A nanobody against a Bacteroidota ferredoxin

The target is a ferredoxin from Bacteroidota, possibly one domain of a longer protein.

Target sequence: MHLFLCNGGSCKAKGAEESTLRIRSLLSEKGISDRVHTTITLCNGRCNDGPVVISQPDGIWFKEITADACMAFVNSYIMNGETPESIRLYKYGDAVVNTAEIKVGKAQVKKTK

Starting nanobody: QVQLVESGGGLVQAEGSLRLSCLVSGDYHSAYVLGWYRQAPGKQREFVARINQFDITEYADSVRGRFTISKDNSKKTLYLQMGSLQPEDTAVYYCRLNSYLTYWGQGTQVTVSS

In silico complex, binder last:
């Protein structure tokens, strides 16, 4: 399993750095930190849903993984395979991405040369 | 989509053994947790055993030491080896798969006679 832990500006403002530490601590406590790789990323384009966690190879995006939500996230998802609708954004292979919650990308002020 | 098909149920004498299989068709690569539940007539469905993607297993206290859960990812198959069977193990046994959704099989009947 590979978890991508969004630490872009908006996710950091919502506590992503603390969430990262708690998730890594919980994985160590469960004896699986060598089987679950965690990568800190910049913004993944879901800033309003932060802190965002992306799980591969399953292709599931989770929202609002705050410090207080980390234990439930690890226990329900990582240990028990549950994906509560309250923290799920979407899964790769869904017919429709949840576009109602995705901000439209913005063009840069000027194009790169 | 995922479909689960249990097999291996039947009539067995007390103290006997039986092996249940659950074949997973469809998207197996997203399976996090595979498990067995059972339901006796007039009772609620109860947890029996589960195995997660890290091969960490859990068992209900009533079956610990008698039942063994295992899986073969190459065959997309979950197993339950049941030993020292007692009449109280009589139930319909259901395979369960957790991914981002939960899937159940149709069940297989196990009947343990005294």
């Amino acid at each position: 399993m590979h978890l991508f832990l969004c630490n872009g500006g908006s996710c950091k403002a919502k506590g992503a750095e603390e969430s990262t530490l708690r998730i890594r601590s919980l994985l160590s406590e469960k004896g699986i930190s060598d089987r679950v790789h965690t990568t800190i990323t910049l913004c993944n384009g879901r800033c309003n849903d932060g802190p965002v966690v992306i799980s591969q190879p399953d292709g599931i995006w989770f929202k609002e993984i705050t410090a207080d939500a980390c234990m439930a996230f690890v226990n329900s998802y990582i240990m028990n395979g549950e994906t509560p609708e309250s923290i799920r954004l979407y899964k790769y292979g869904d017919a429709v991405v949840n576009t109602a919650e995705i901000k439209v990308g913005k063009a840069q002020v000027k194009k790169t040369k | 989509q995922v479909q689960l098909v249990e097999s291996g149920g039947g009539l067995v004498q007390a103290e006997g053994s039986l092996r249940l299989s659950c074949l997973v068709s469809g998207d197996y690569h997203s399976a996090y947790v595979l498990g067995w539940y059972r339901q006796a007539p007039g009772k609620q469905r109860e947890f029996v055993a589960r195995i997660n993607q890290f091969d960490i297993t859990e068992y209900a206290d009533s079956v610990r030491g008698r039942f063994t859960i295992s899986k073969d990812n190459s065959k997309k198959t979950l197993y339950l080896q049941m030993g020292s069977l007692q009449p109280e193990d009589t139930a319909v046994y259901y395979c369960r798969l957790n991914s981002y959704l939960t899937y159940w099989g149709q069940g297989t009947q196990v009947t343990v006679s005294s």

Numbering is sequential along each chain, without an antibody scheme. The target site includes a helical stretch at Y77–N80, the following loop at G81–T83, loop residues I32, R35, P57 and D58, and strand residues M1, V36 and K91. The structures and the effects of sequence changes all come from computer prediction, not measurement. Each trial modifies the template, the best design so far, and is compared with it.

The first trial is V33→N/R50→N. In CDR1, V33 rests against target N80 and G81, while R50 in CDR2 grazes N80. Predicted binding is weaker, and the variant has no reliable placement. Either substitution could be responsible, and the template stays.

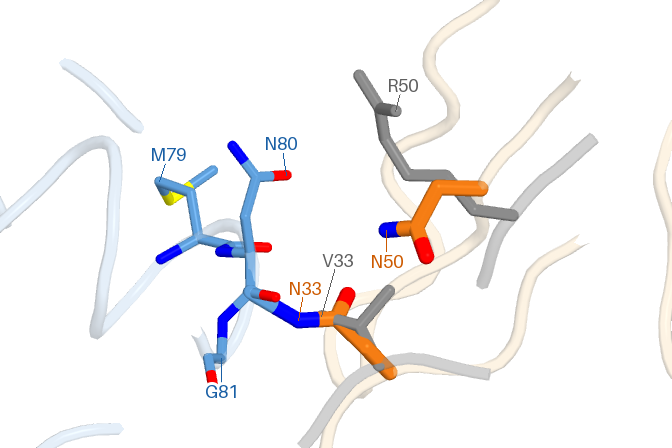
V33→N/R50→N near target M79, N80 and G81, with old side chains gray, new ones orange and target residues blue. Here and below, any dashes link polar atoms that lie close in one sampled model; the discussion ignores those that don't recur across predictions.

Trial 2, H29→S/L101→G, changes CDR1 and CDR3 residues that have no consistent contact with the target. The modelled interface improves, and this becomes the template. Neither new residue makes steady contact either, so any benefit is probably indirect, perhaps through loop shape.

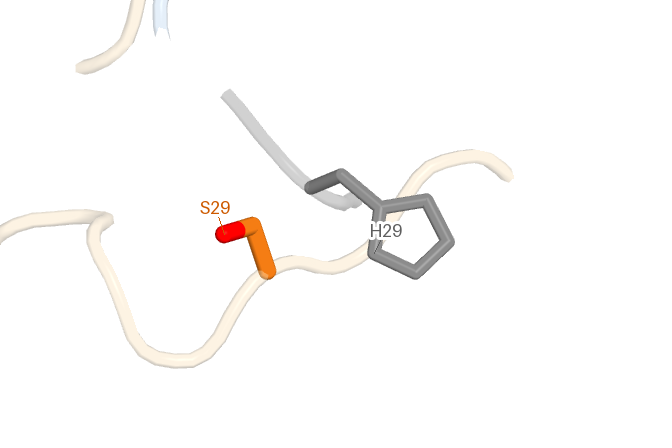
H29→S, with no target residue close enough to draw.

Trial 3 makes Q53→V/D55→G in CDR2, where the backbone of Q53 hydrogen-bonds to target R35 and D55 brushes it. Predicted affinity falls sharply, leaving the pose uncertain. Removing an acid near an arginine and loosening the loop are both possible causes.

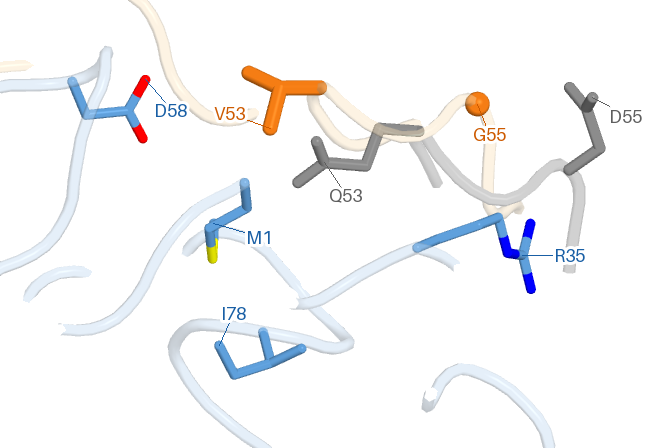
Q53→V/D55→G near target M1, R35, D58 and I78.

Trial 4 combines R50→K/N52→Q/F54→I/Y100→W. R50 hydrogen-bonds to target N80, and N52 to the backbone of M79. F54 lies against target I32, R35, V36 and I78, while Y100 in CDR3 meets I60, R88 and K91 and hydrogen-bonds to T83 and R88. The variant is a much poorer predicted binder and cannot be placed with confidence. With four contacts altered, no single cause stands out.

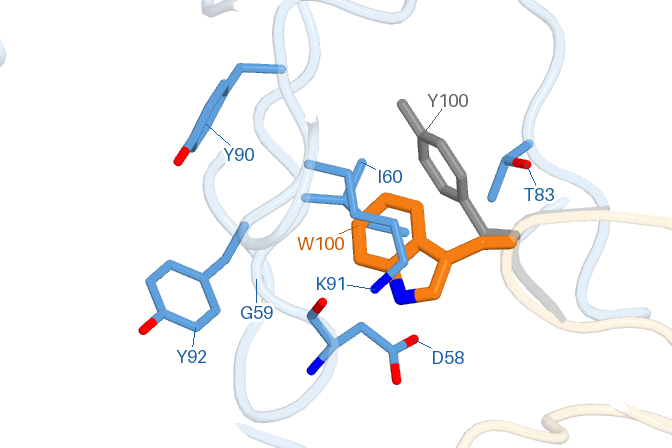
Y100→W, laid onto the earlier pose, near target D58, I60, T83 and K91.

Trial 5, F54→Y/Y100→W, enlarges those same two aromatics, one on the target's I32–I78 patch and one beside K91. The modelled interface deteriorates, with no dependable pose. A hydroxyl may sit badly on a largely nonpolar patch, or tryptophan may be too bulky.

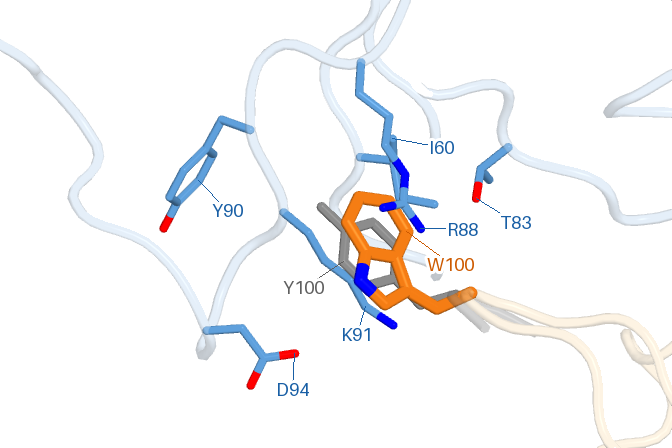
Y100→W near target I60, T83, R88 and K91.

Trial 6 is A31→V/V33→I/F54→I/D55→K. A31 and D55 lightly touch target D58 and R35 respectively, V33 covers N80 and G81, and F54 occupies its patch. Predicted binding is far weaker, and the pose is unresolved. Crowding in CDR1, loss of the ring and a lysine near target R35 could each contribute.

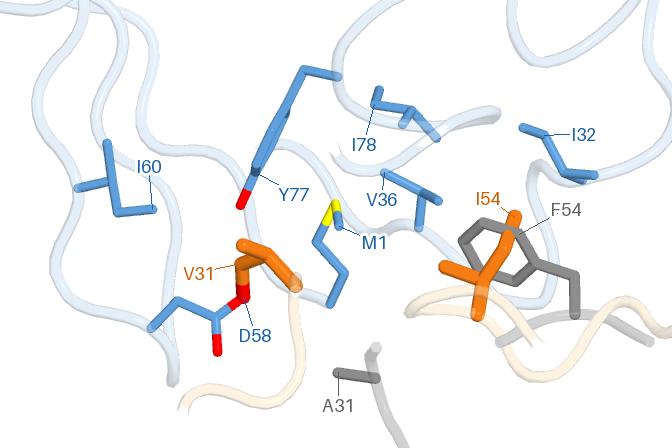
F54→I and A31→V near target M1, I32, V36, D58 and I78.

In trial 7, N98→Y/Y100→H, both sites are in CDR3. N98 hydrogen-bonds to the backbone of target N80 and touches G81, and Y100 spans I60, T83, R88 and K91. Predicted affinity falls. Y98 lies against target G81 and E82, while H100 keeps only K91. The new packing apparently does not repay the lost hydrogen bonds.

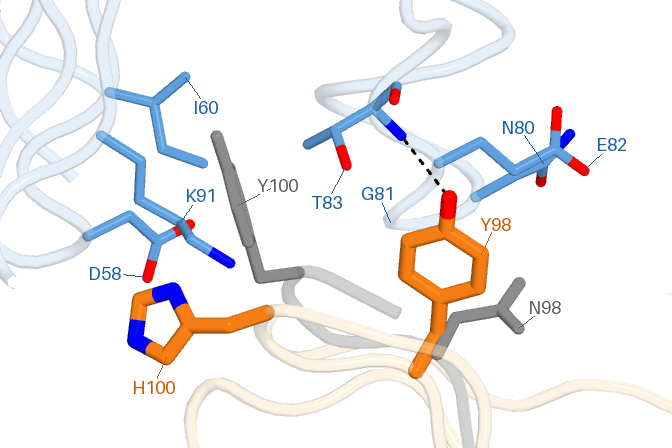
N98→Y/Y100→H near target N80, G81, E82 and K91.

Trial 8, R50→K/F54→M, replaces the arginine bonded to target N80 and the ring against I32, R35, V36 and I78. This is a poorer predicted binder. K50 only skims N80, and M54 misses I78. Those losses seem to outweigh new hydrogen bonds from the backbones of binder M54 and A31 to target R35 and D58.

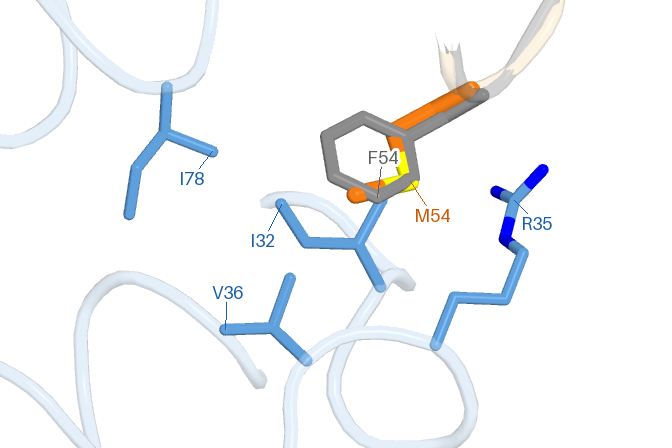
F54→M among target I32, R35, V36 and I78.

Trial 9 is V33→S/Q53→V/D55→G/S99→T. V33 sits on target N80 and G81, Q53 and D55 adjoin R35, and S99 grazes G81. The set is predicted to boost binding and becomes the template. S33 adds a hydrogen bond to the backbone of target N80, V53 keeps the backbone bond to R35, G55 loses contact, and T99 still grazes G81. Since Q53→V/D55→G did badly alone, the other two substitutions must change the balance, and the serine's new bond is the likeliest reason.

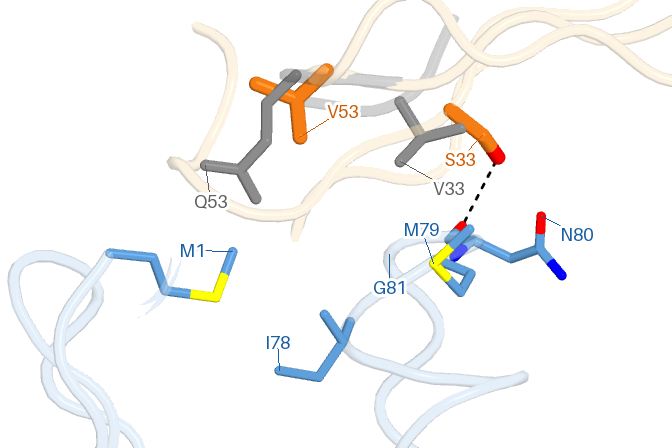
V33→S and Q53→V near target I78, M79, N80 and G81.

Trial 10 is T102→S alone, at a CDR3 position without steady target contact. Predicted affinity rises, and the substitution joins the template. S102 also stays clear of the target, and binder V53 loses its bond to R35, so the contacts do not explain the gain.

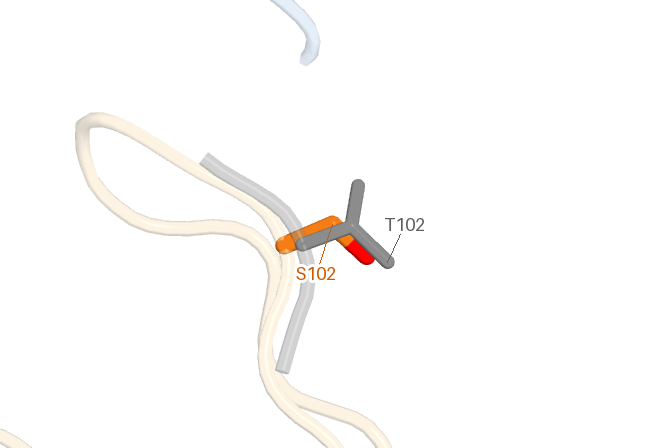
T102→S, with no target residue within drawing range.

Trial 11 makes S29→G/S30→T/F54→S/Y100→F. S29 brushes target D58, while S30 rests on P57 and hydrogen-bonds to D58 through both backbone and side chain. F54 covers its usual patch, and Y100 now lies against target D58 and K91. The modelled interface deteriorates badly, and no clear pose emerges. Serine at 54 would leave nonpolar surface uncovered, though the other changes may matter as much.

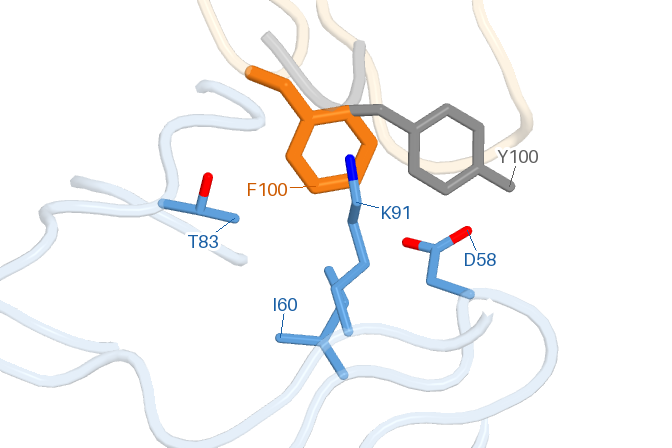
Y100→F near target D58, I60, T83 and K91.

Trial 12 is A31→L/S33→R/R50→H/N52→L. A31 nestles against target M1 and Y77, with its backbone bonded to D58, and the other three hydrogen-bond to M79 or N80. Predicted binding is much weaker, and the nanobody shifts. L31 moves to target P57, R33 bonds to the backbones of Y77 and I78, H50 retains a bond to N80, and L52 touches M79 and N80 without one. Binder V53 gains contacts with I78 and M79, but S30 loses P57 and D58. The larger side chains probably push CDR1 out of place.

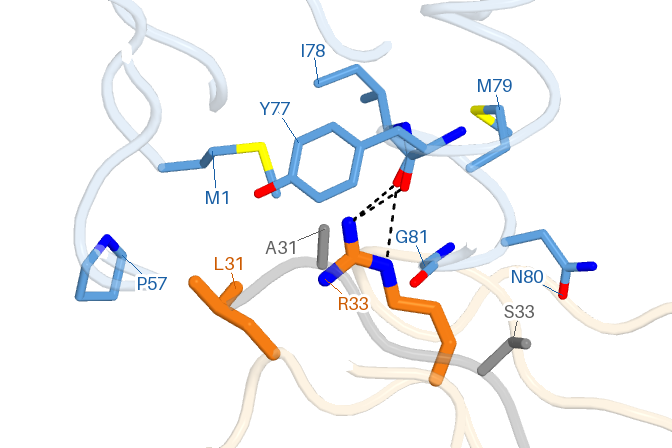
S33→R and A31→L near target P57, Y77, I78 and N80.

Trial 13 isolates R50→K, at the arginine that leans on and hydrogen-bonds to target N80. Predicted affinity falls steeply, with no trustworthy pose. Lysine preserves the charge, so the reach and flat hydrogen-bonding group of arginine are probably what matter, consistent with the faint contact of K50 in trial 8.

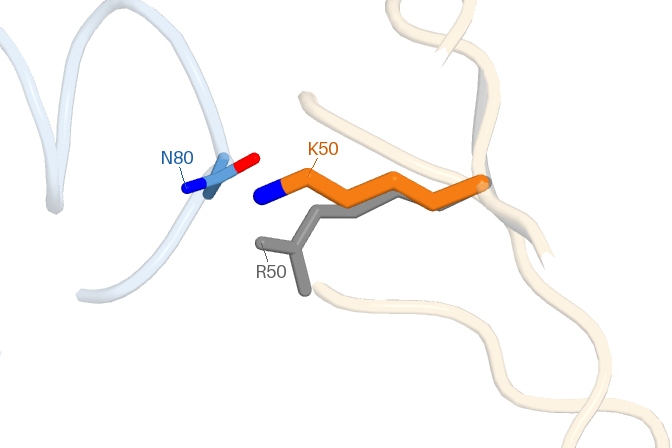
R50→K, laid onto the earlier pose, beside target N80.

Trial 14, S30→T, adds one methyl group to the serine that engages target P57 and D58. It is predicted to diminish binding greatly, and the placement becomes uncertain. The hydroxyl remains, which suggests that the branch crowds the site or distorts the loop.

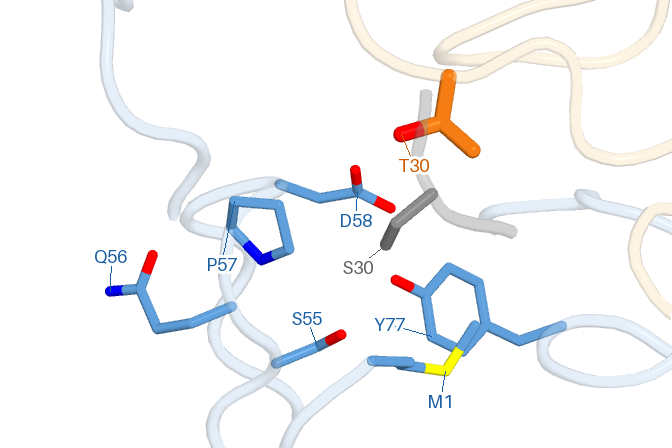
S30→T, laid onto the earlier pose, near target Q56, P57 and D58.

Trial 15, F54→W/Y100→E, changes the rings at the target's I32–I78 patch and at D58 and K91. The result is a far poorer predicted binder with no settled pose. Tryptophan may overfill the patch, and glutamate, although it could pair with K91, may be repelled by D58.

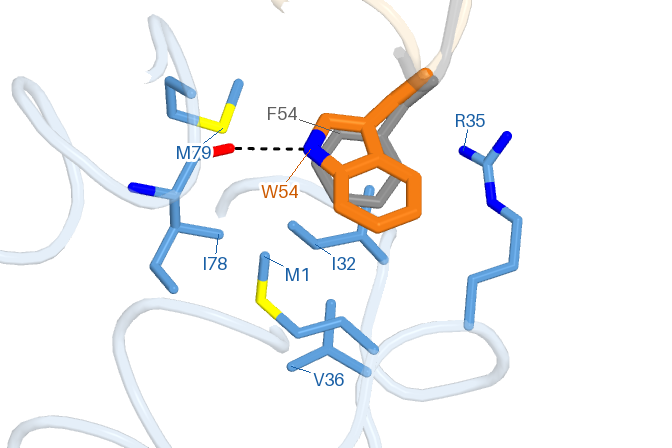
F54→W near target I32, R35, V36 and I78.

Trial 16 pairs F54→L/T99→Y, replacing the ring on that patch and a threonine that just reaches target G81. Predicted binding is much weaker, and the pose is again unclear. Leucine may cover the patch less fully, or tyrosine may not fit at 99.

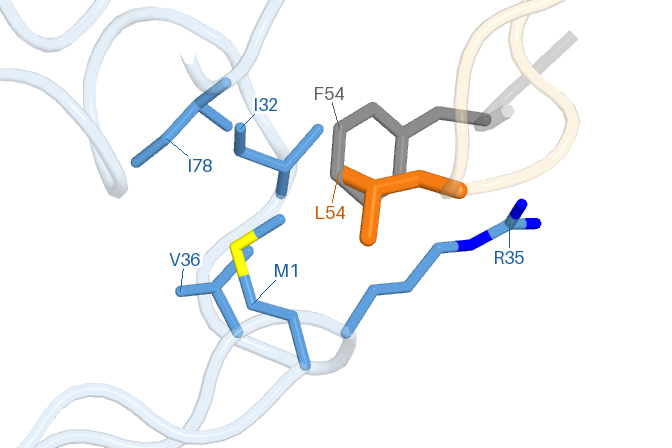
F54→L near target I32, R35, V36 and I78.

Trial 17 is S33→T/V53→N. S33 bonds to the backbone of target N80, and V53 lightly touches R35. The modelled interface deteriorates markedly. T33 bonds to the backbones of both M79 and N80, the backbones of N53 and F54 bond to R35, and Y100 gains I60 and T83. However, binder R50, I56 and N98 lose their packing on target N80, M79 and G81. Close fit along this stretch may count for more than added hydrogen bonds.

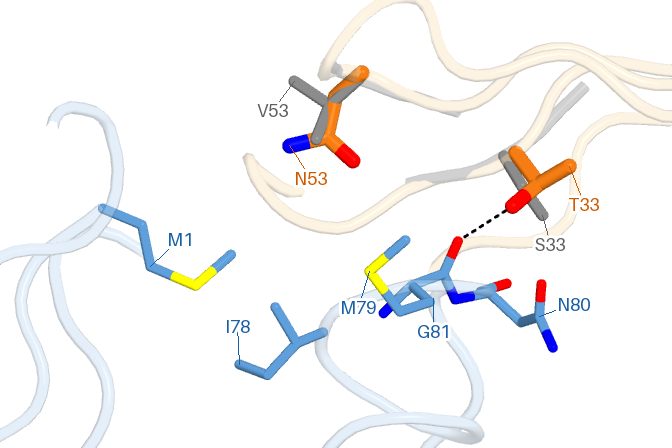
S33→T/V53→N near target I78, M79, N80 and G81.

Trial 18 makes S29→A/S33→P/F54→Y/Y100→F. S29 skims target D58, S33 bonds to N80, F54 lies on the I32–I78 patch, and Y100 meets D58 and K91. Predicted affinity falls a long way, without a credible pose. Proline cannot supply the serine's hydrogen bond, but it is only one of four suspects.

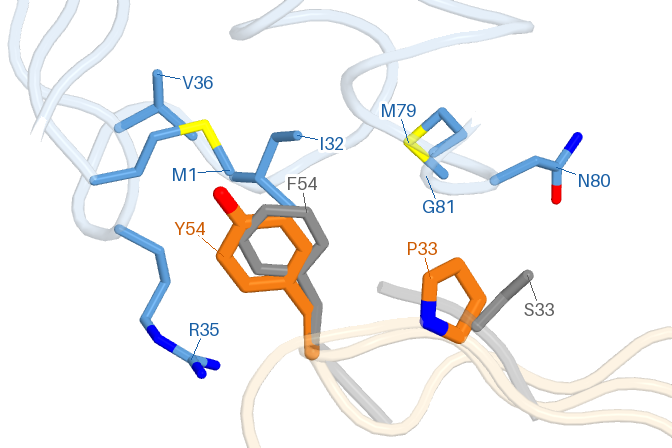
F54→Y and S33→P, laid onto the earlier pose, near target I32, R35, V36 and N80.

Trial 19, S30→D/N52→D, puts acids at the residues that bond to target D58 and the backbone of M79. The pair is predicted to diminish binding severely, and no firm placement is found. D30 would face a like charge, and D52 would lack the amide that can donate a bond to a backbone carbonyl.

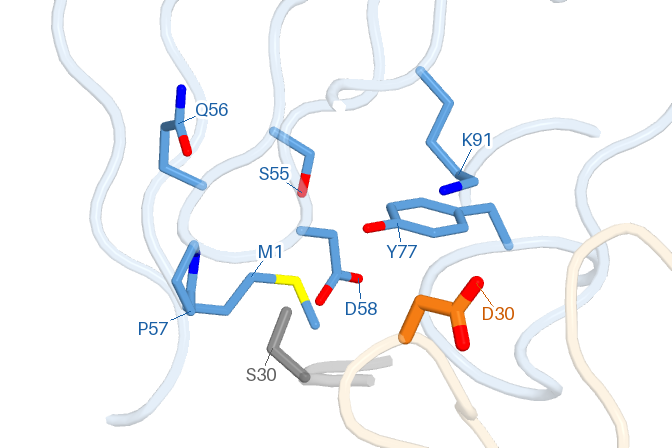
S30→D, laid onto the earlier pose, near target P57, D58 and K91.

The best design comes from trial 10 and carries H29→S/V33→S/Q53→V/D55→G/S99→T/L101→G/T102→S. It is a far better predicted binder than the start, although confidence in its interface is only moderate.

Final nanobody: QVQLVESGGGLVQAEGSLRLSCLVSGDYSSAYSLGWYRQAPGKQREFVARINVFGITEYADSVRGRFTISKDNSKKTLYLQMGSLQPEDTAVYYCRLNTYGSYWGQGTQVTVSS

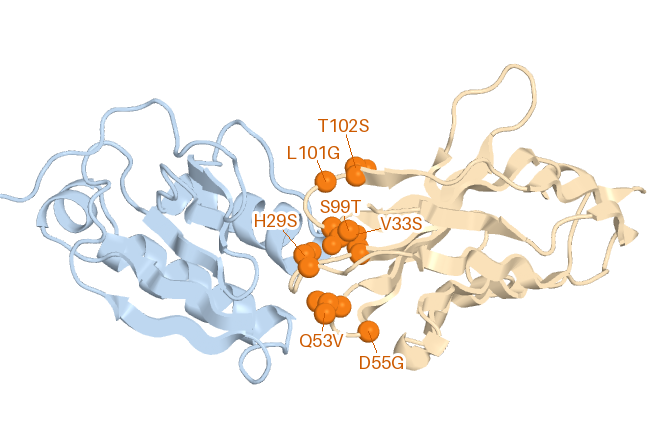
The final complex, with the target pale blue, the binder pale orange and the changed side chains as orange spheres.

For this target, the predictions favor close hydrogen bonding around M79–G81, supplied by the binder's small S33, the amides of N52 and N98, and arginine at 50, with I56 resting on target M79. Target P57 and D58 appear to suit an unbranched serine at binder position 30, with a small A31 against target M1 and Y77. Binder F54 covers target I32, R35, V36 and I78, and Y100 meets D58 and K91. Every variant replacing either ring ranks lower, though neither is changed alone. Smaller residues at 29, 101 and 102 accompany predicted gains without steady contacts.

The predictions argue most directly against lysine at binder position 50 and threonine at 30. More tentatively, they disfavor bulk at 31 and 33, acids facing target D58 or the M79 backbone, and extra hydrogen bonds gained at the expense of packing.